# Fitting a nanobody to aspartate 1-decarboxylase

A glutamine on one strand of bacterial aspartate 1-decarboxylase offers a binder two things: an amide that can give and accept hydrogen bonds, and a flat face to lean on. Nearby lie a helix with two adjacent alanines and several charged side chains. Here a nanobody is edited against that surface. Every structure and effect described is a prediction, and none comes from a binding measurement.

Target sequence: MQEFMLKAKLHRATITHAELSYEGSLSIDQELMAAVGLREFERIHIYNINNGERFETYAIKAPGGSGTVGLNGAAARKGMVGDLIIIVSYCLVDAADLANYRPQIALLGSNNRIKEMIAG

Starting nanobody: QVQLVESGGGLVQAGDSLTLSCAASGRTSSTRYMGWFRQHPGKEREFVASIDASDDSTYYADSVKGRFTISRDDVKNMVYLQMNSLKPEDTAVYYCAALTRYGGPYLSSNYDYWGQGTQVTVSS

The two are predicted to dock like this:
């Protein structure tokens, strides 16, 4: 039996860019993506803390160390530069693997630097 | 299964350079990250550097950025850590590690294969 589980979370990311002219996606500093095991083009869920919007998109890489968290395309209608968001992905985990399963979670601070890694 | 063997450690003076090597063997095709961790006396292992085998993206601890460079040679199944401008604070046992499962490169708990370690000692 498989369980639908939290896979990755970037908690309290600050939106740094909003660009309506691109395809709908979220640009994410690749060091942040790597920290929590997010892949480019992975489906992600966004929860905007400031305005309560919830939506789905996919992740694309931005340069490592840039601190970029950018709304692109239709997603740019769902928040503003400076808003705090939660970026989440989910996955299916076999029950046999649950004992050692840990989601990958990072709490972000100023300039989207990792404040704390939480191994679950 | 993956086997990892480190080499190249030693005693050097502050400001010197040193290259660590890690030979990987076994079922290396499933490896996503190859990385280096270090353990200071009496402390937990800490992240140093890692390289993503899929696209050669590199990741570094803040304490070593600009001084250390990780690289790999796919043909030889080797991973290298070039350590420049060494400081006494870099004194530690350095471990090569492989990540074949899910997870990011920064947490030691995500790595499932480890070498035995090589000592680096930097005297002032």
């Amino acid at each position: 039996m498989q369980e639908f589980m939290l896979k990755a979370k970037l908690h309290r990311a600050t939106i740094t860019h909003a660009e309506l002219s691109y395809e709908g996606s979220l640009s994410i500093d690749q060091e942040l993506m790597a920290a929590v095991g997010l892949r480019e083009f992975e489906r992600i869920h966004i929860y905007n803390i400031n305005n309560g919007e919830r939506f789905e998109t996919y992740a694309i890489k931005a340069p490592g160390g840039s601190g970029t968290v950018g709304l692109n395309g239709a997603a740019a209608r769902k928040g503003m530069v400076g808003d705090l968001i939660i970026i989440v992905s989910y996955c299916l985990v076999d029950a046999a693997d649950l004992a050692n399963y840990r989601p990958q979670i990072a709490l972000l601070g100023s300039n989207n630097r990792i404040k704390e890694m939480i191994a679950g | 299964q993956v086997q990892l063997v480190e080499s190249g450690g030693g005693l050097v003076q502050a400001g010197d350079s040193l290259t660590l090597s890690c030979a990987a063997s076994g079922r290396t095709s499933s490896t996503r990250y190859m990385g280096w961790f270090r353990q200071h006396p009496g402390k937990e292992r800490e992240f140093v550097a890692s390289i993503d085998a899929s696209d050669d993206s590199t990741y570094y601890a803040d304490s070593v950025k600009g001084r250390f460079t990780i690289s790999r040679d796919d043909v030889k199944n080797m991973v290298y850590l070039q350590m420049n401008s060494l400081k006494p604070e870099d004194t530690a046992v350095y471990y090569c590690a492989a990540l074949t499962r899910y997870g990011g490169p920064y947490l030691s708990s995500n790595y499932d294969y480890w070498g035995q370690g090589t000592q680096v000692t930097v005297s002032s």

Residues are numbered sequentially along each chain, without an antibody scheme. At the start, the nanobody's third binding loop, CDR3, meets that glutamine, target Gln104, and the alanines, target Ala34 and Ala35. Binder Asp55 and Lys65 form salt bridges with target Lys61 and Glu31, respectively. A script makes each variant by editing the baseline, the best nanobody so far.

1. What does p.Tyr33Pro + p.Asp55Asn + p.Ser57Thr + p.Pro105Asn do? Binder Tyr33 in CDR1 grazes target Ala34, against which CDR3's Pro105 rests. In CDR2, Asp55 pairs with target Lys61 and Ser57 brushes it. The variant is expected to reduce affinity and is set aside. It yields no reliable pose, so its contacts are unknown. Losing the charge at 55 or a backbone NH at 33 could matter, but the four edits cannot be separated.

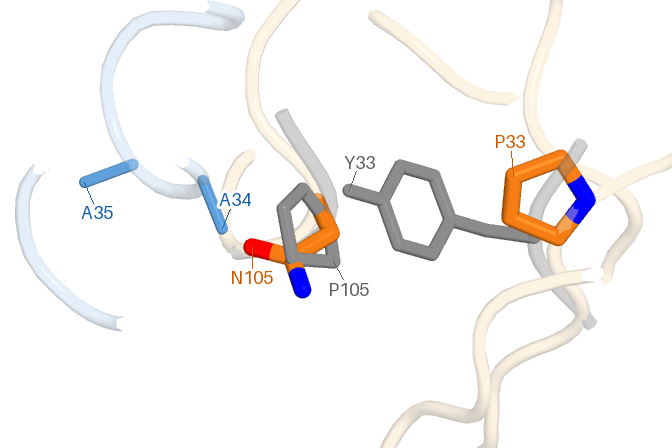
The edits p.Pro105Asn + p.Tyr33Pro are laid onto the baseline pose by target Ala34 and Ala35, with old side chains gray, new ones orange and target residues blue. Here and below, any dashes link polar atoms that lie close in one sampled model; a bond that most other predictions lack is treated as absent in the text.

2. How does p.Tyr102Leu fare on its own? Binder Tyr102, in CDR3, lies against target Lys7 and Gln104. Predicted affinity falls, and the starting design remains the baseline. The variant cannot be placed with confidence. A plausible reading is that branched leucine covers these long target side chains less well than a flat ring does.

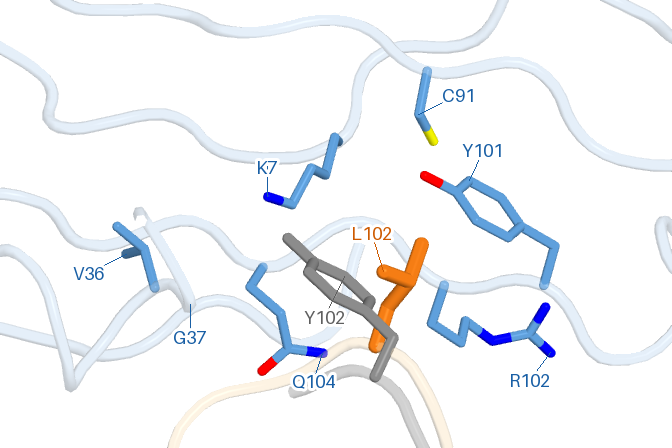
The edit p.Tyr102Leu is shown among target residues including Lys7, Gly37 and Gln104.

3. What happens when p.Tyr33Phe + p.Tyr102Phe removes two hydroxyls? Binder Tyr33 only skims target Ala34, while Tyr102 leans on target Lys7 and Gln104. The pair is expected to enhance affinity and becomes the baseline. Phe102 keeps both partners and adds target Gly37, whereas Phe33 has no lasting contact. Keeping a ring at 102 probably preserves the fit, though either edit could supply the gain.

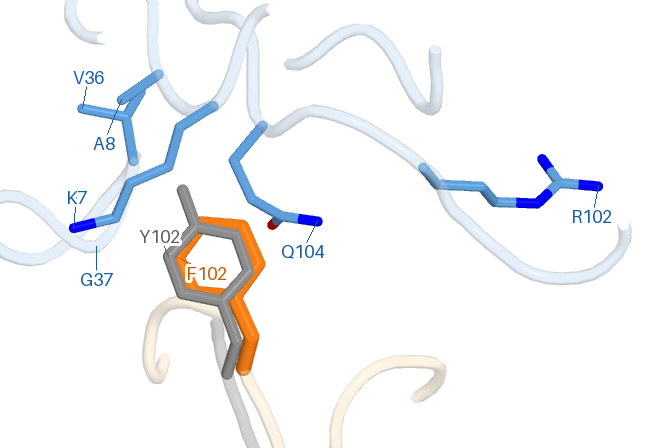
A close-up shows p.Tyr102Phe with target Lys7, Gly37 and Gln104.

4. Where does p.Tyr59Val + p.Phe102Tyr + p.Gly104Val lead? CDR2's Tyr59 covers target Gln30, Glu31 and Ala34, and binder Phe102 meets target Lys7, Gly37 and Gln104. Binder Gly104 lightly touches target Ala34, Ala35, Gly37 and Gln104. A large reduction in affinity is expected, so the baseline stands. No dependable pose emerges. Valine may be too short to cover the helix from 59 and too bulky for the glycine's space.

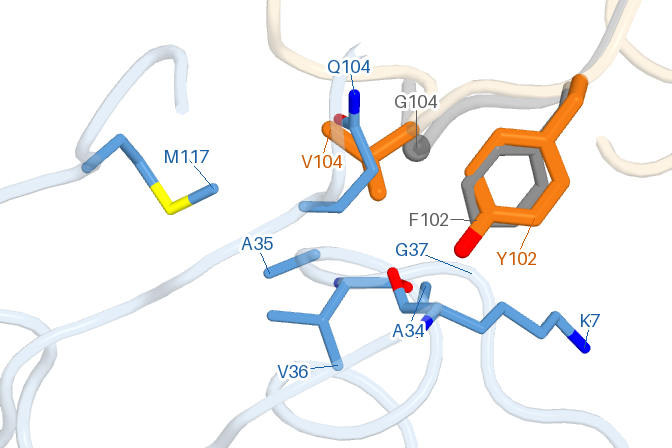
The edits p.Phe102Tyr + p.Gly104Val are overlaid on the baseline pose near target Lys7, Ala34, Ala35 and Gln104.

5. Does p.Arg32Lys, which keeps the positive charge, make a difference? CDR1's Arg32 sits near the similarly charged target Arg39. The edit is expected to reduce affinity and is not kept. Lys32 makes no consistent contact, although binder Leu107 gains one with target Ala119. These contacts do not explain the loss, but arginine's longer reach and extra hydrogen-bond donors may be useful here.

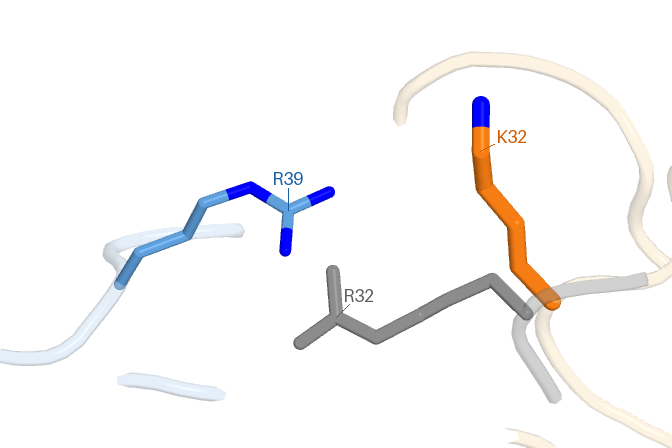
The edit p.Arg32Lys appears beside target Arg39.

6. What follows from p.Asp55Thr + p.Phe102Pro + p.Asn110Thr? Binder Asp55 bridges to target Lys61, Phe102 rests on target Lys7, Gly37 and Gln104, and CDR3's Asn110 hydrogen-bonds to that same glutamine. Expected affinity drops sharply, leaving the baseline unchanged. The variant's placement is uncertain. Removing a charge, a ring and an amide together probably disturbs both the salt bridge and the contacts around the glutamine.

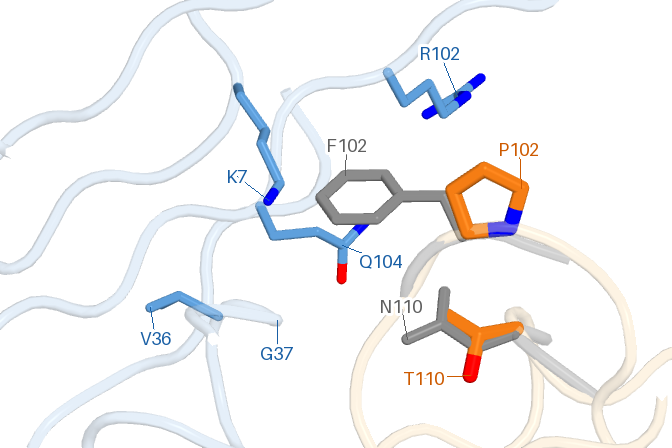
The edits p.Phe102Pro + p.Asn110Thr are drawn on the baseline pose with target Lys7, Gly37 and Gln104.

7. How does the site take p.Ser57Ala + p.Tyr59His + p.Phe102Met + p.Gly104Lys? Binder Ser57 grazes target Gln30 and Lys61, and Tyr59 lies along the helix. Binder Phe102 presses on target Lys7, Gly37 and Gln104, while binder Gly104 skims the last two and both alanines. The combination is expected to reduce affinity greatly and is dropped. Without a trustworthy pose, the possible causes include a long lysine crowding the glycine's space and the loss of the ring at 102.

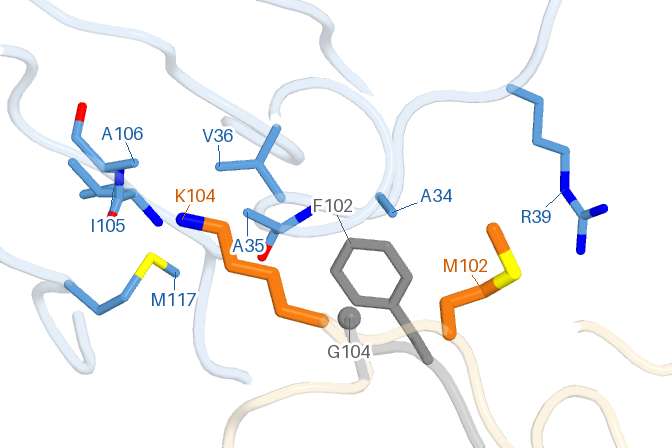
The edits p.Phe102Met + p.Gly104Lys are laid onto the baseline pose near target Ala34, Ala35, Arg39 and Met117.

8. What about p.Thr58Trp + p.Pro105Asp? CDR2's Thr58 just reaches target Gln30, and binder Pro105 sits against target Ala34. Much lower affinity is predicted, and neither edit is retained. No clear binding arrangement is found. Aspartate may pay to shed water beside an alanine that cannot balance its charge, or tryptophan may be too large at 58.

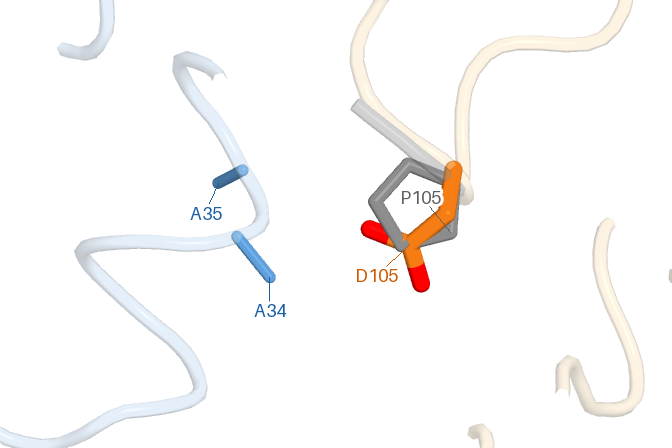
The edit p.Pro105Asp is overlaid on the baseline pose beside target Ala34 and Ala35.

9. What is the effect of p.Tyr106Ile + p.Leu107Asn in CDR3? Binder Tyr106 nestles against target Ala35 and Ile114, and binder Leu107 against target Met117. This variant is expected to reduce affinity substantially, so the baseline holds. Its pose is unresolved. All three target partners are nonpolar, and a smaller side chain followed by a polar one probably covers them poorly.

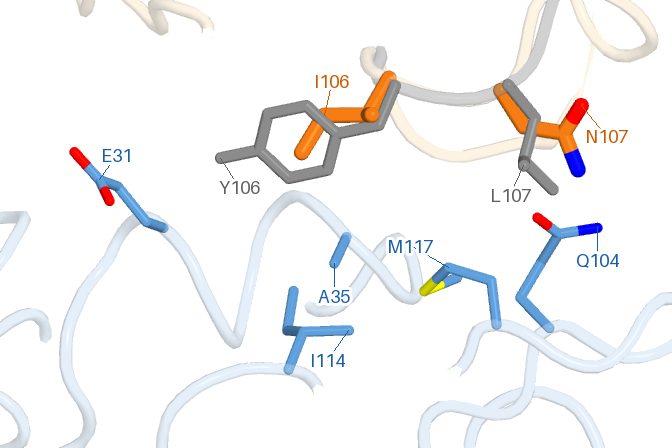
The edits p.Tyr106Ile + p.Leu107Asn are placed on the baseline pose with target Ala35, Ile114 and Met117.

10. What does a larger ring do in p.Phe33Trp? Binder Phe33 has no regular partner on the target. The edit is expected to enhance affinity and is carried forward. Trp33 now rests against target Ala34. As this is the only edit, the gain belongs to it, probably because the double ring spans a gap that phenylalanine leaves open and tyrosine scarcely crosses.

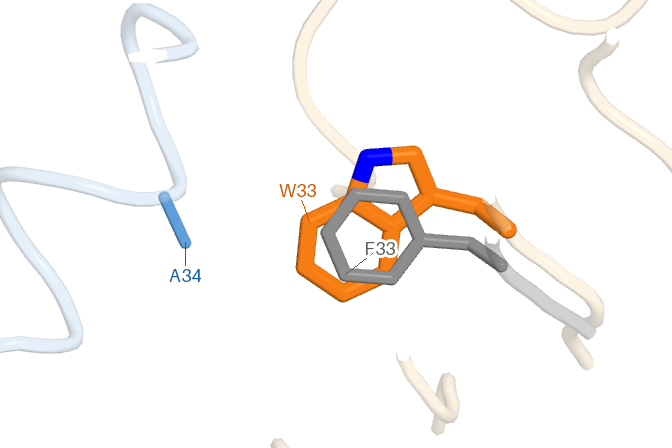
A close-up shows p.Phe33Trp next to target Ala34.

11. How does p.Asn110Arg compare with this baseline? Binder Asn110 makes a hydrogen bond to target Gln104. The single edit is expected to reduce affinity steeply, and asparagine stays. The variant has no well-defined pose. Arginine can donate hydrogen bonds too, but its length and charge probably fit badly where a short, neutral amide meets the glutamine.

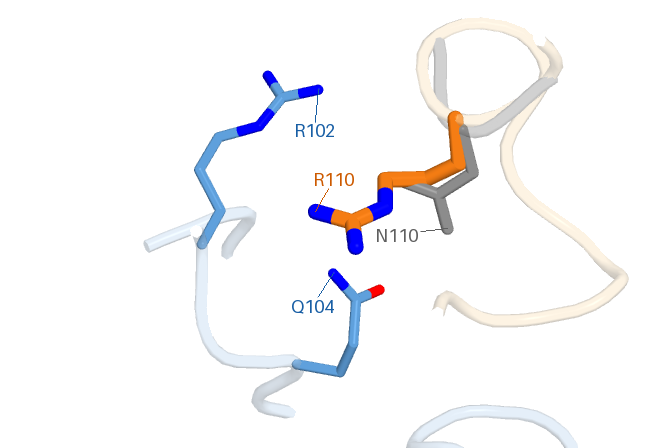
The edit p.Asn110Arg is drawn on the baseline pose near target Arg102 and Gln104.

12. What comes of p.Tyr59Asp + p.Tyr106Ala? Binder Tyr59 covers target Gln30, Glu31 and Ala34. Binder Tyr106 contacts target Glu31, Ala35 and Ile114, and hydrogen-bonds to the backbone of that glutamate. Computed affinity falls a long way, and the variant is discarded. Its contacts cannot be read reliably. Two broad rings leave the helix at once, and the new aspartate may also repel target Glu31.

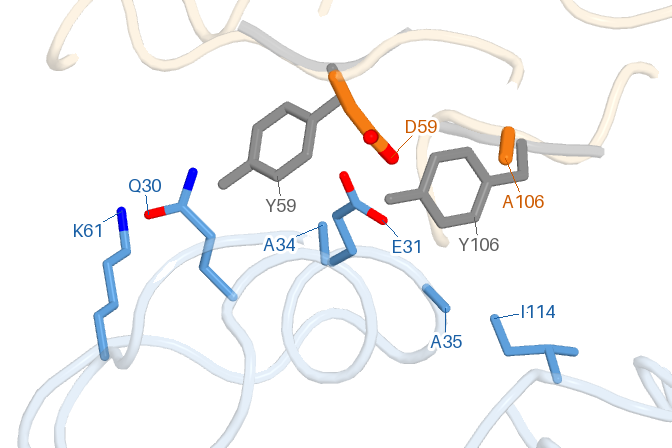
The edits p.Tyr106Ala + p.Tyr59Asp are laid onto the baseline pose by target Gln30, Glu31, Ala34, Ala35 and Ile114.

13. How does p.Ser57Asn + p.Phe102Trp + p.Gly103His turn out? Binder Ser57 brushes target Lys61, Phe102 lies against target Lys7, Gly37 and Gln104, and binder Gly103 grazes that glutamine. Enhanced affinity is expected, making this the baseline. Trp102 trades target Gly37 for target Pro103, His103 leans on target Gln104, and Asn57 lightly touches target Gln30 and Lys61. Broader packing around the glutamine may be responsible, though no edit is tested alone.

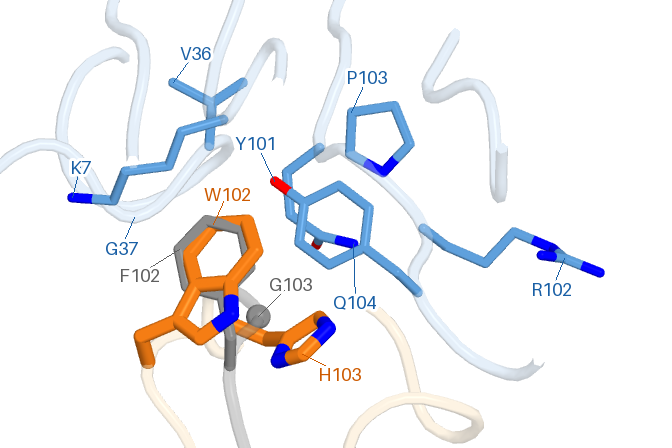
The edits p.Phe102Trp + p.Gly103His appear with target Lys7, Pro103 and Gln104.

14. What changes with p.Leu99Gln + p.Trp102Tyr + p.His103Gly + p.Pro105Ala, all in CDR3? Binder Leu99 has no stable target contact, while Trp102 meets target Lys7, Pro103 and Gln104. His103 rests on target Gln104, and Pro105 on target Ala34. The set is expected to enhance affinity and enters the baseline. Tyr102 hydrogen-bonds to the backbone of target Lys7 while lying against that residue and Gln104. Ala105 stays against target Ala34 and adds a backbone-to-backbone hydrogen bond, plausibly through the NH that proline lacks. Gly103 only skims the target, and Gln99 finds no steady partner. Unedited binder Arg32 now bonds to the backbones of target Gly37 and Leu38 and lies against target Arg39. These new bonds probably account for the gain, but the credit cannot go to one edit.

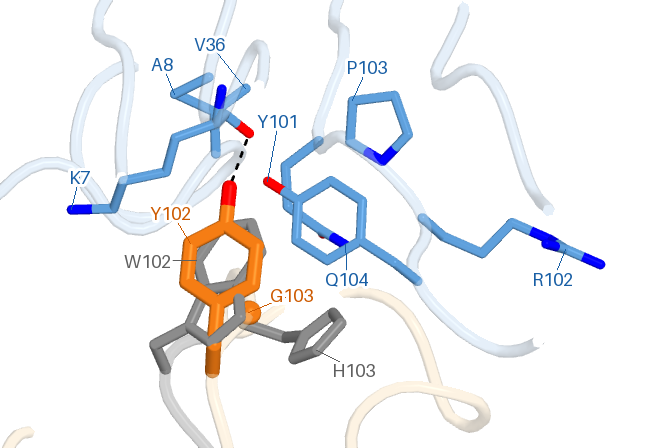
A close-up shows p.Trp102Tyr + p.His103Gly with target Lys7, Pro103 and Gln104.

15. What does p.Asn57Ser + p.Ala105Pro + p.Tyr106Phe bring? Binder Asn57 grazes target Gln30 and Lys61, and Ala105 bonds to the backbone of target Ala34. Binder Tyr106 bonds to the backbone of target Glu31 and covers target Ala34, Ala35 and Ile114. The variant is expected to reduce affinity severely and is not adopted. No convincing pose results. Ser57 and Pro105 both appear in earlier baselines, which casts suspicion on the missing hydroxyl, but losing two hydrogen-bond donors together could also explain it.

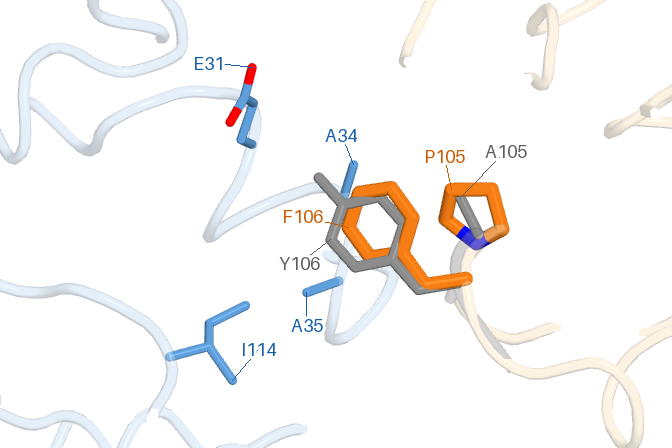
The edits p.Tyr106Phe + p.Ala105Pro are overlaid on the baseline pose near target Glu31, Ala34, Ala35 and Ile114.

The best design overall is variant 14, with a confidently modelled interface and predicted affinity far above the start. Its net change is p.Tyr33Trp + p.Ser57Asn + p.Leu99Gln + p.Pro105Ala.

Final nanobody: QVQLVESGGGLVQAGDSLTLSCAASGRTSSTRWMGWFRQHPGKEREFVASIDASDDNTYYADSVKGRFTISRDDVKNMVYLQMNSLKPEDTAVYYCAAQTRYGGAYLSSNYDYWGQGTQVTVSS

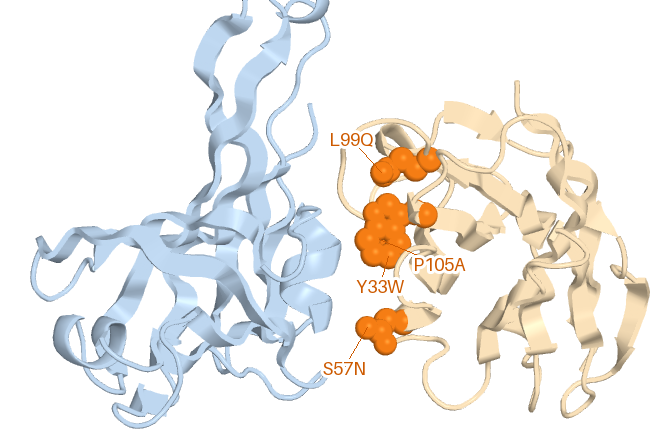
The whole final complex shows the target in pale blue and the binder in pale orange, with side chains that differ from the start as orange spheres.

Along the target helix, the predictions favor broad rings: binder Trp33, Tyr59 and Tyr106, the last with a hydroxyl that reaches the backbone of target Glu31. They favor small residues where CDR3 passes close, with glycine at binder 104 and alanine, whose backbone NH is available, at 105. Binder Leu107 supplies a nonpolar partner for target Met117 and Ala119, while binder Asp55 and Lys65 complement the charges of target Lys61 and Glu31.

Around target Gln104, the predictions favor an aromatic ring at binder 102 and a short amide at 110. Beside the target's Gly37 to Arg39 loop, they prefer arginine at binder 32 despite the nearby like charge.

Single edits argue against leucine at 102, lysine at 32 and especially arginine at 110. With less certainty, because the edits come in groups, the predictions also discourage bulk at 104, charge at 105, a polar residue at 107, and giving up the acid at 55 or the tyrosines at 59 and 106.